Student: The target is acetylglutamate kinase from Alphaproteobacteria: MQTYSFSLPREPDLDDLADLAEQAFARLPEPFRIACGRVVFRVAEAADPATLRALGLSHPLQLAGLYRGASVRLEIANSGHLPPPEVWLYRAAIVQEWRSRGNVSLADMVSHVLVHEIGHHMGLSDADMARLEAEDEAAD

The starting minibinder is: MRRRYRISEDGKEWSEYELEEAEKELEELLRRGELDPEDLAELFRLWYSYGKLSPEEVERIIERKRRRR

Computed backbone of the complex, before any changes:
Amino acid sequence: MQTYSFSLPREPDLDDLADLAEQAFARLPEPFRIACGRVVFRVAEAADPATLRALGLSHPLQLAGLYRGASVRLEIANSGHLPPPEVWLYRAAIVQEWRSRGNVSLADMVSHVLVHEIGHHMGLSDADMARLEAEDEAAD
Amino acid sequence: MRRRYRISEDGKEWSEYELEEAEKELEELLRRGELDPEDLAELFRLWYSYGKLSPEEVERIIERKRRRR
Repeated sequence: MQTYSFSLPREPDLDDLADLAEQAFARLPEPFRIACGRVVFRVAEAADPATLRALGLSHPLQLAGLYRGASVRLEIANSGHLPPPEVWLYRAAIVQEWRSRGNVSLADMVSHVLVHEIGHHMGLSDADMARLEAEDEAAD
Repeated sequence: MRRRYRISEDGKEWSEYELEEAEKELEELLRRGELDPEDLAELFRLWYSYGKLSPEEVERIIERKRRRR
């Protein structure tokens, strides 16, 4: 029985991030969860250098999440023969952003990153997601 | 057991029951492979913006799906 995790404010680890991501996923409306049935979810410390170079990034702290693979549209068009898509969450960048903001829980930060990447699975572009995120921020 | 909520942006009233029924209908369409990806993306945009699926938007998508068959 793990008993001391809520009694010590320790540095969040990969298992903590995975648990929070699983909880965030479970709270999504069922249609989106079903649509993600083939998606592989992964948590890592940071993106590798090749991934950063491919995205034009120079530092692992610049990338909190990544979606790799075909959107649901292409999966349906190919009758599921494409490799499973992957959603990656990167602990170092997520924890840094969470601490930098200081006004949101880690659970909310993980949920935000996860939902962003799932948006790509649903077929939304980076521009689409940026527009939604800007509108949400403006409504505050 | 049934709860009623007043969820209004344009003066419409939607109960929690009506929202749940609309979501169930979408789930059924998805399970049968009848919900296309563009409808799914539109639903995601609406959910992201409002934090829940609006019954009006759900019905619009379902009606569009019926016409296209």

All structures and outcomes here come from comparing predictions, not from measurement.

What does E23Q/P37Q/S49R/V58I do in the first trial?

Tutor: The modelled interaction gets stronger, and all four mutations carry forward. Gln37 trades proline's contact with target Arg73 for Met122 and Gly123. Binder Ser49 only grazes target Leu132, whereas Arg49 forms a salt bridge with target Glu135. Position 23 lets go of target Pro31, and position 58 has no lasting contact. The new contacts may explain the gain, but no mutation is isolated.

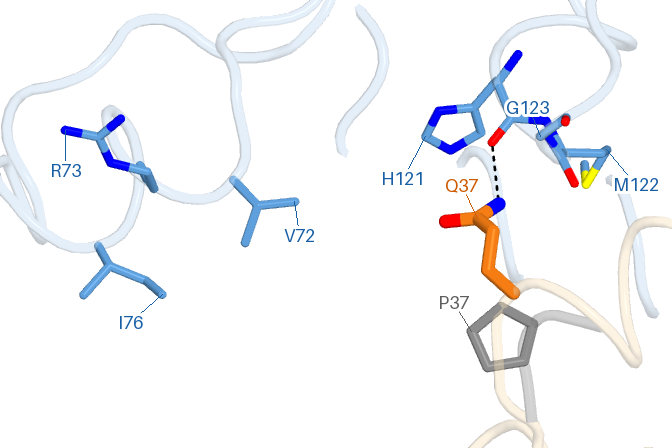
P37Q beside target Arg73, Met122 and Gly123, with the old side chain gray, the new one orange and target residues blue. Only one of the repeated predictions is pictured each time, with dashes for its possible hydrogen bonds; the text goes by what most predictions agree on, which may be fewer bonds.

Student: What about R3Y/Q37I/F44Q/R45I?

Tutor: The modelled interaction becomes far weaker, with no reliable placement of the binder. Binder Phe44 normally fills a hydrophobic patch including target Phe32, Val115, Ile118 and Met122, which polar glutamine probably suits poorly. The contacting Gln37 and Arg45 also change, while position 3 starts outside the interface.

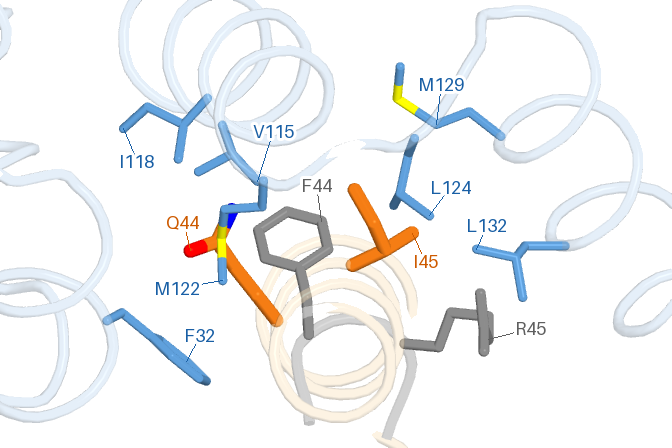
F44Q/R45I near target Phe32, Met122 and Leu132.

Student: And L40F/R49E?

Tutor: That pair weakens the modelled interaction. Phe40 keeps leucine's contact with target Met122 and adds Ala35, Val72 and Ile76. However, Glu49 replaces the salt bridge with a negative charge beside target Glu135, and repulsion may outweigh the added packing.

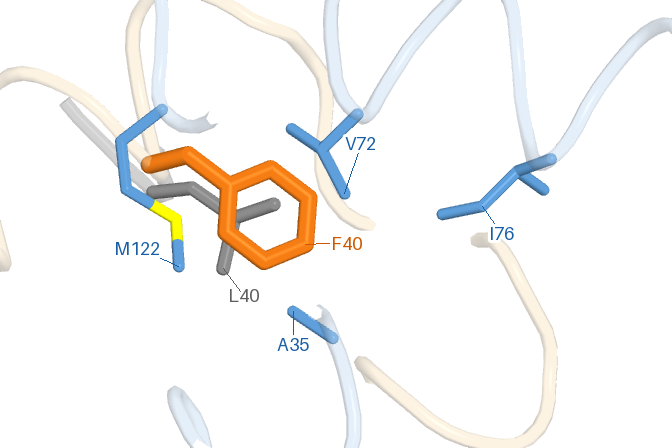
L40F among target Ala35, Val72, Ile76 and Met122.

Student: How does A41I/L53F fare?

Tutor: The modelled interaction is weaker. Ile41 rests against target Gly123 and Leu124, where alanine hardly reaches the surface, and Phe53, in a binder loop, keeps leucine's partners, target Pro29 and Phe32. Binder Arg45 gains a salt bridge to target Asp128 but nears the like-charged Arg131. These contacts give no clear cause.

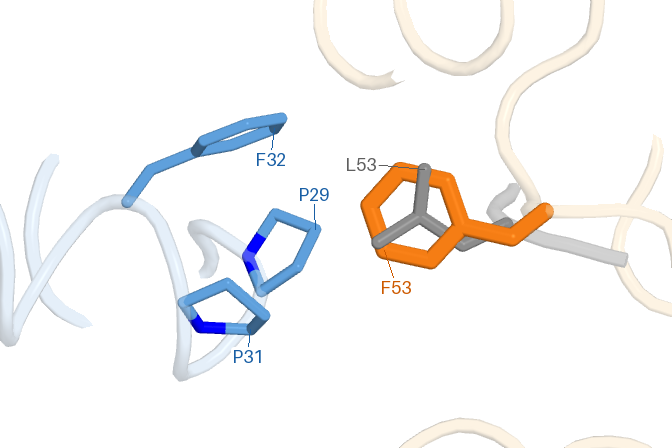
L53F beside target Pro29 and Phe32.

Student: What happens with Y48F/L53M?

Tutor: It gives a weaker modelled interaction. Met53 still touches target Pro29 and Phe32. Phe48 keeps target Val115, Leu132 and Glu133 but exchanges Asp136 for Met129. Tyrosine's hydroxyl may suit that acidic edge, though either mutation could be responsible.

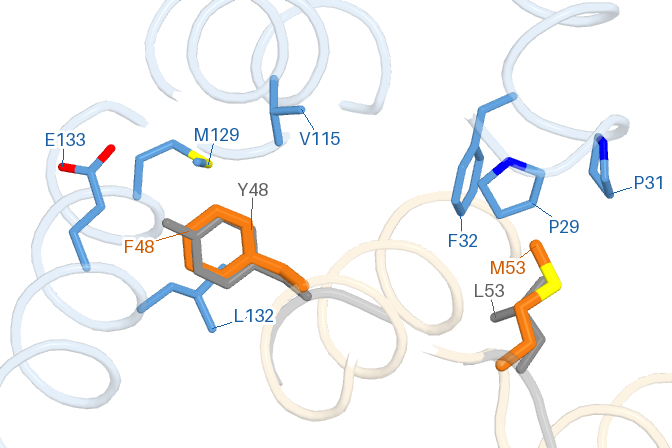
Y48F/L53M near target Pro29, Phe32, Val115 and Glu133.

Student: And E27D/L30Y/A41V/R49K?

Tutor: The modelled interaction weakens. Asp27 remains a negative charge beside target Glu30, Tyr30 adds target Ala35 to leucine's contact with Ile34, and Val41 meets target Leu124. Lys49 loses the bridge to target Glu135, suggesting that positive charge alone cannot replace arginine's reach and broad tip.

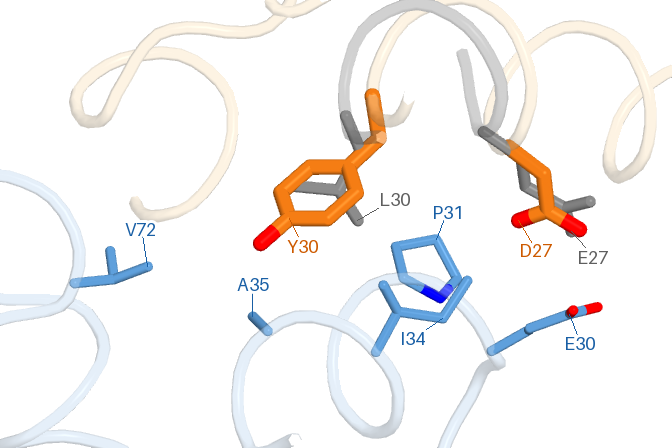
E27D/L30Y beside target Glu30, Ile34 and Ala35.

Student: What comes of L30V/A41Q?

Tutor: A stronger modelled interaction, making this the best design so far. In the first helix, Val30 touches target Pro31 and Ala35 as well as Ile34. In the second, Gln41 hydrogen-bonds to the backbone of target Met122 and Gly123, which alanine's methyl cannot do, and lies against Leu124. Binder Gln37 also gains target Val72, and binder Arg45 pairs with target Asp128. Both mutations may contribute.

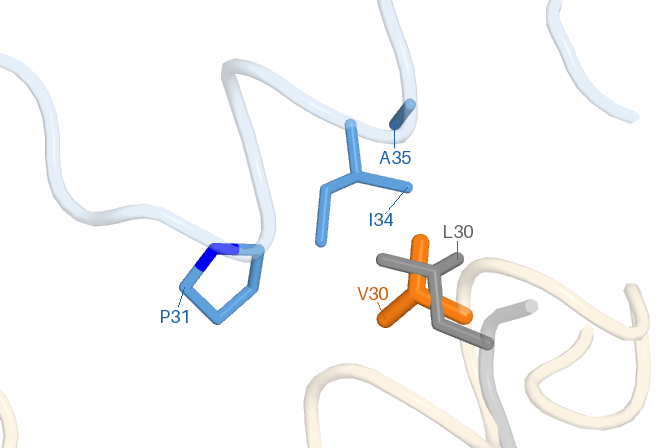
L30V beside target Pro31, Ile34 and Ala35.

Student: What does Q23Y/L43Q do?

Tutor: It makes the modelled interaction much weaker and leaves the binder's position uncertain. Binder Gln23 has no lasting contact to lose, but Leu43 sits against target Phe32. A polar amide is probably a poor partner for that ring.

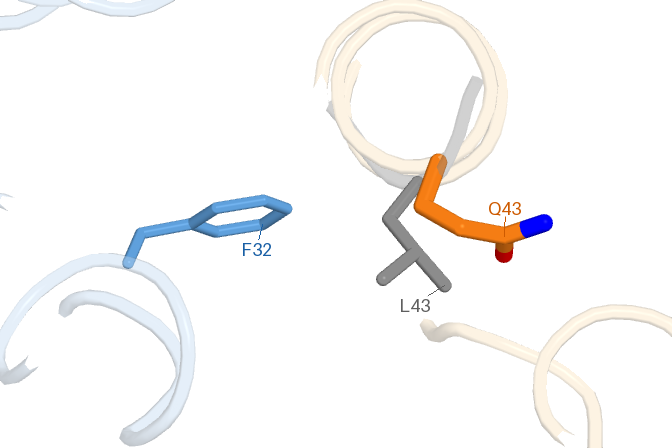
L43Q next to target Phe32.

Student: How about L40F/Y50N?

Tutor: The modelled interaction strengthens, and both mutations stay. Phe40 adds target Ala35 to leucine's partners, Val72 and Met122, while position 50 has no steady contact either way. Nearby, binder Gln37 and Gln41 each lose a hydrogen bond to the target backbone. The larger ring plausibly fills this hydrophobic spot better, which points to R49E as the problem in the earlier pairing.

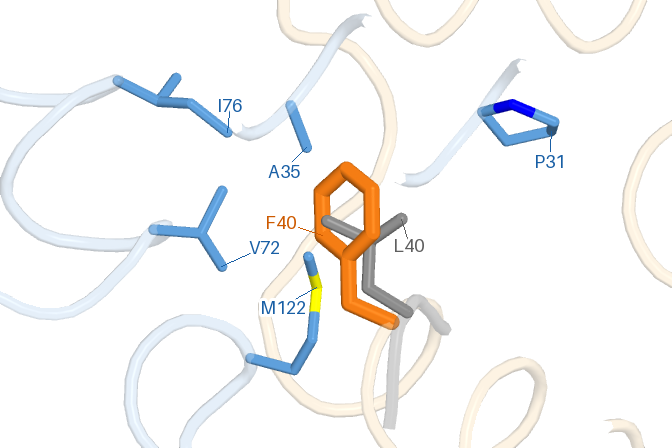
L40F among target Ala35, Val72 and Met122.

Student: And A22L/S54A/R60K?

Tutor: The modelled interaction grows stronger, so these join the best design so far. None of these binder positions steadily touches the target before or after, so the contacts do not explain the gain.

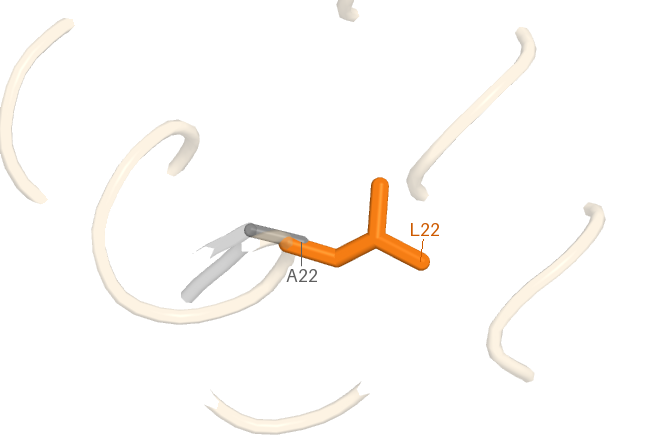
A22L, with no target residue close enough to draw.

Student: What follows from R31D/G33R/L35R/W47Q?

Tutor: A far weaker modelled interaction, without a dependable arrangement of the complex. Binder Trp47 normally covers target Leu28, Pro29, Phe32 and Val115, a nonpolar surface that glutamine is unlikely to cover as well. Binder Arg31 pairs with target Glu30, which aspartate would tend to repel. Binder Gly33 and Leu35 only brush target Ile76. Several mutations could share the blame.

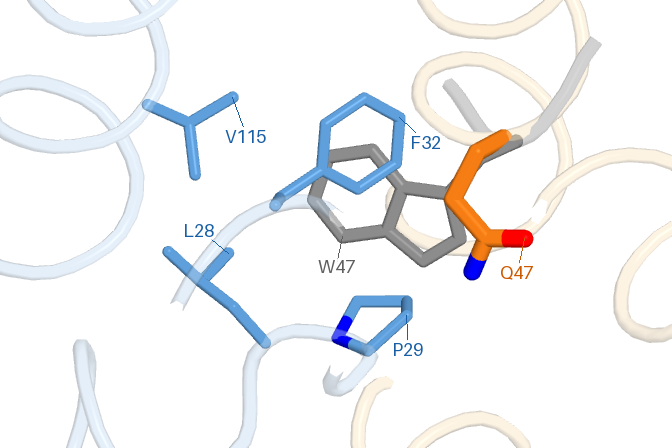
W47Q near target Leu28, Pro29, Phe32 and Val115.

Student: How does W14F/Y48F/I61V turn out?

Tutor: The modelled interaction gets weaker. Binder positions 14 and 61 make no lasting target contact, and Phe48 retains all of tyrosine's partners, so the contacts offer no explanation. Still, both trials containing Y48F lose ground, hinting that the hydroxyl matters.

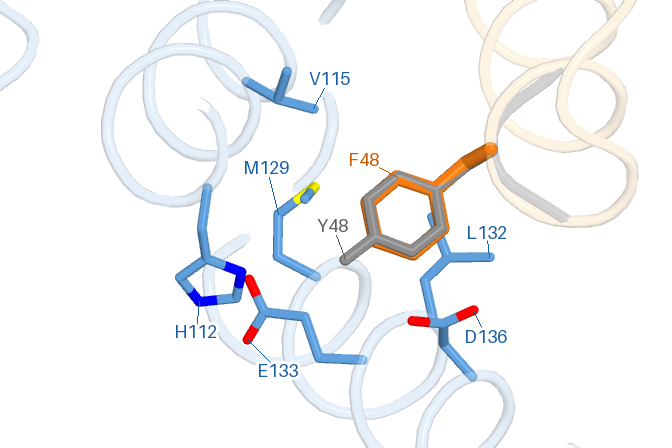
Y48F beside target Val115, Leu132, Glu133 and Asp136.

Student: What about Q37F/F44T/R45L?

Tutor: The modelled interaction weakens sharply, and the binder cannot be placed with confidence. Threonine is probably too small for the patch that binder Phe44 fills. The other mutations remove the side chains that hydrogen-bond to target Ser71 and form a salt bridge with target Asp128.

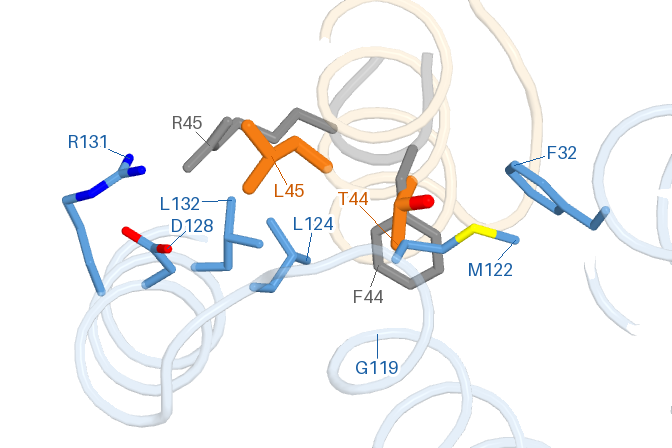
F44T/R45L near target Phe32, Met122, Asp128 and Leu132.

Student: And F40Y/R49I?

Tutor: The modelled interaction comes out weaker. Tyr40 keeps the same partners but brings a hydroxyl into nonpolar surroundings. Ile49 still touches target Leu132 and Glu135, yet cannot form arginine's salt bridge. Either could be costly.

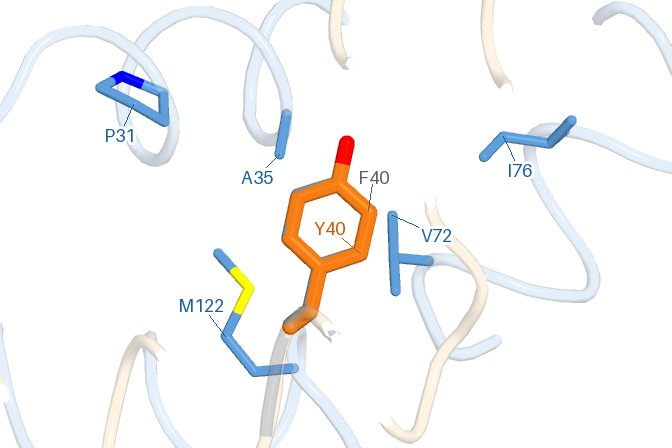
F40Y among target Ala35, Val72 and Met122.

Student: What is the effect of L43F/F44R?

Tutor: The modelled interaction is far weaker, with no trustworthy binding position. Arg44 would push a charge into the target's hydrophobic patch, and Phe43 might crowd target Phe32 where leucine fits. Every trial replacing binder Phe44 fares very badly, though none changes it alone.

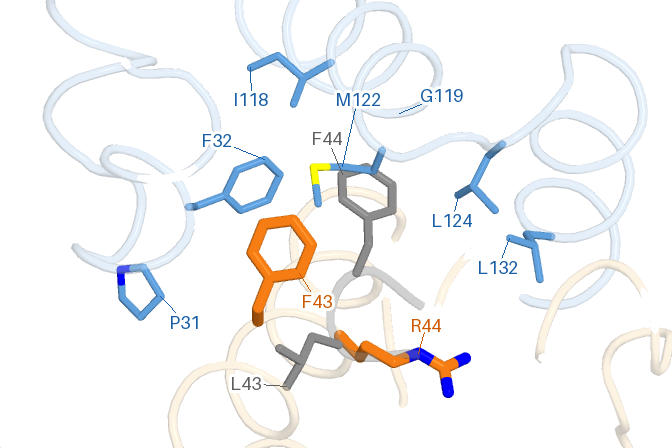
L43F/F44R near target Phe32, Ile118 and Met122.

Student: And V30S/Q37P/F40L/R49E?

Tutor: Together they weaken the modelled interaction. Ser30 loses target Ile34, Pro37 gives up the hydrogen bond to target Ser71, and Leu40 exchanges target Met122 for Pro31. Glu49 again faces target Glu135 with a like charge. Lost contacts and repulsion probably combine.

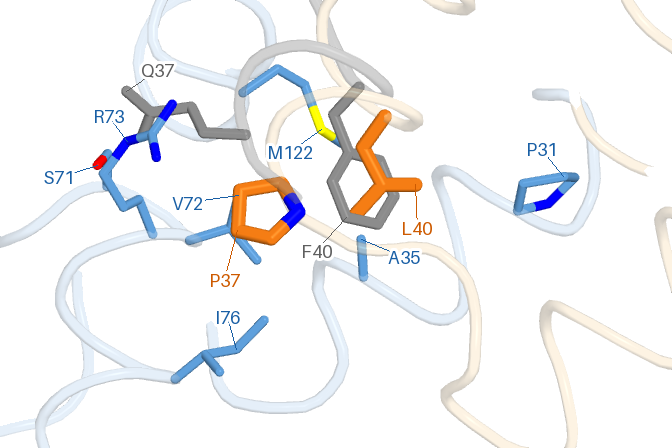
Q37P/F40L near target Ser71, Val72, Arg73 and Met122.

Student: Which design is best overall?

Tutor: The one completed by A22L/S54A/R60K, whose modelled interaction is far stronger than at the start. It carries A22L/E23Q/L30V/P37Q/L40F/A41Q/S49R/Y50N/S54A/V58I/R60K, and its sequence is: MRRRYRISEDGKEWSEYELEELQKELEELVRRGELDQEDFQELFRLWYRNGKLAPEEIEKIIERKRRRR

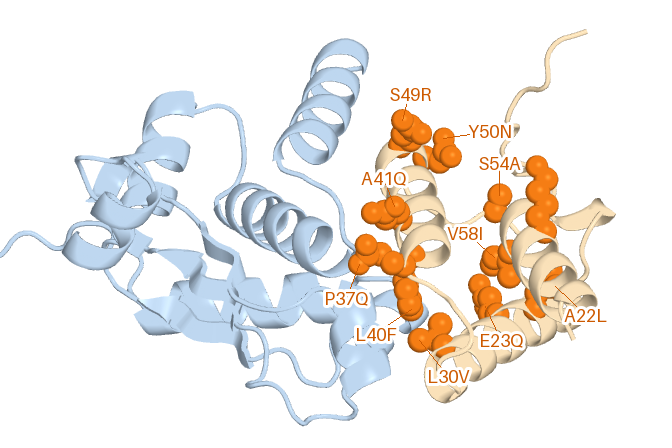
The final complex, with the target pale blue, the binder pale orange and side chains that differ from the start as orange spheres.

Student: So what does this target want from a binder?

Tutor: The predictions favor a hydrophobic face on the binder's second helix. Leu43, Phe44, Trp47 and Tyr48 cover the surface around target Phe32, Val115 and Leu132, while Phe40 reaches target Ala35, Val72 and Met122. From the first helix, a compact nonpolar Val30 meets target Pro31 and Ile34.

Around that core, they favor glutamines at binder positions 37 and 41 for hydrogen bonds, and arginines at 31, 45 and 49 to pair with target Glu30, Asp128 and Glu135, respectively. Because the mutations come in groups, each preference is an inference. The predictions argue against removing the hydroxyl at binder position 48, placing a negative charge at 49 and, above all, putting polar or charged side chains at 43, 44 or 47.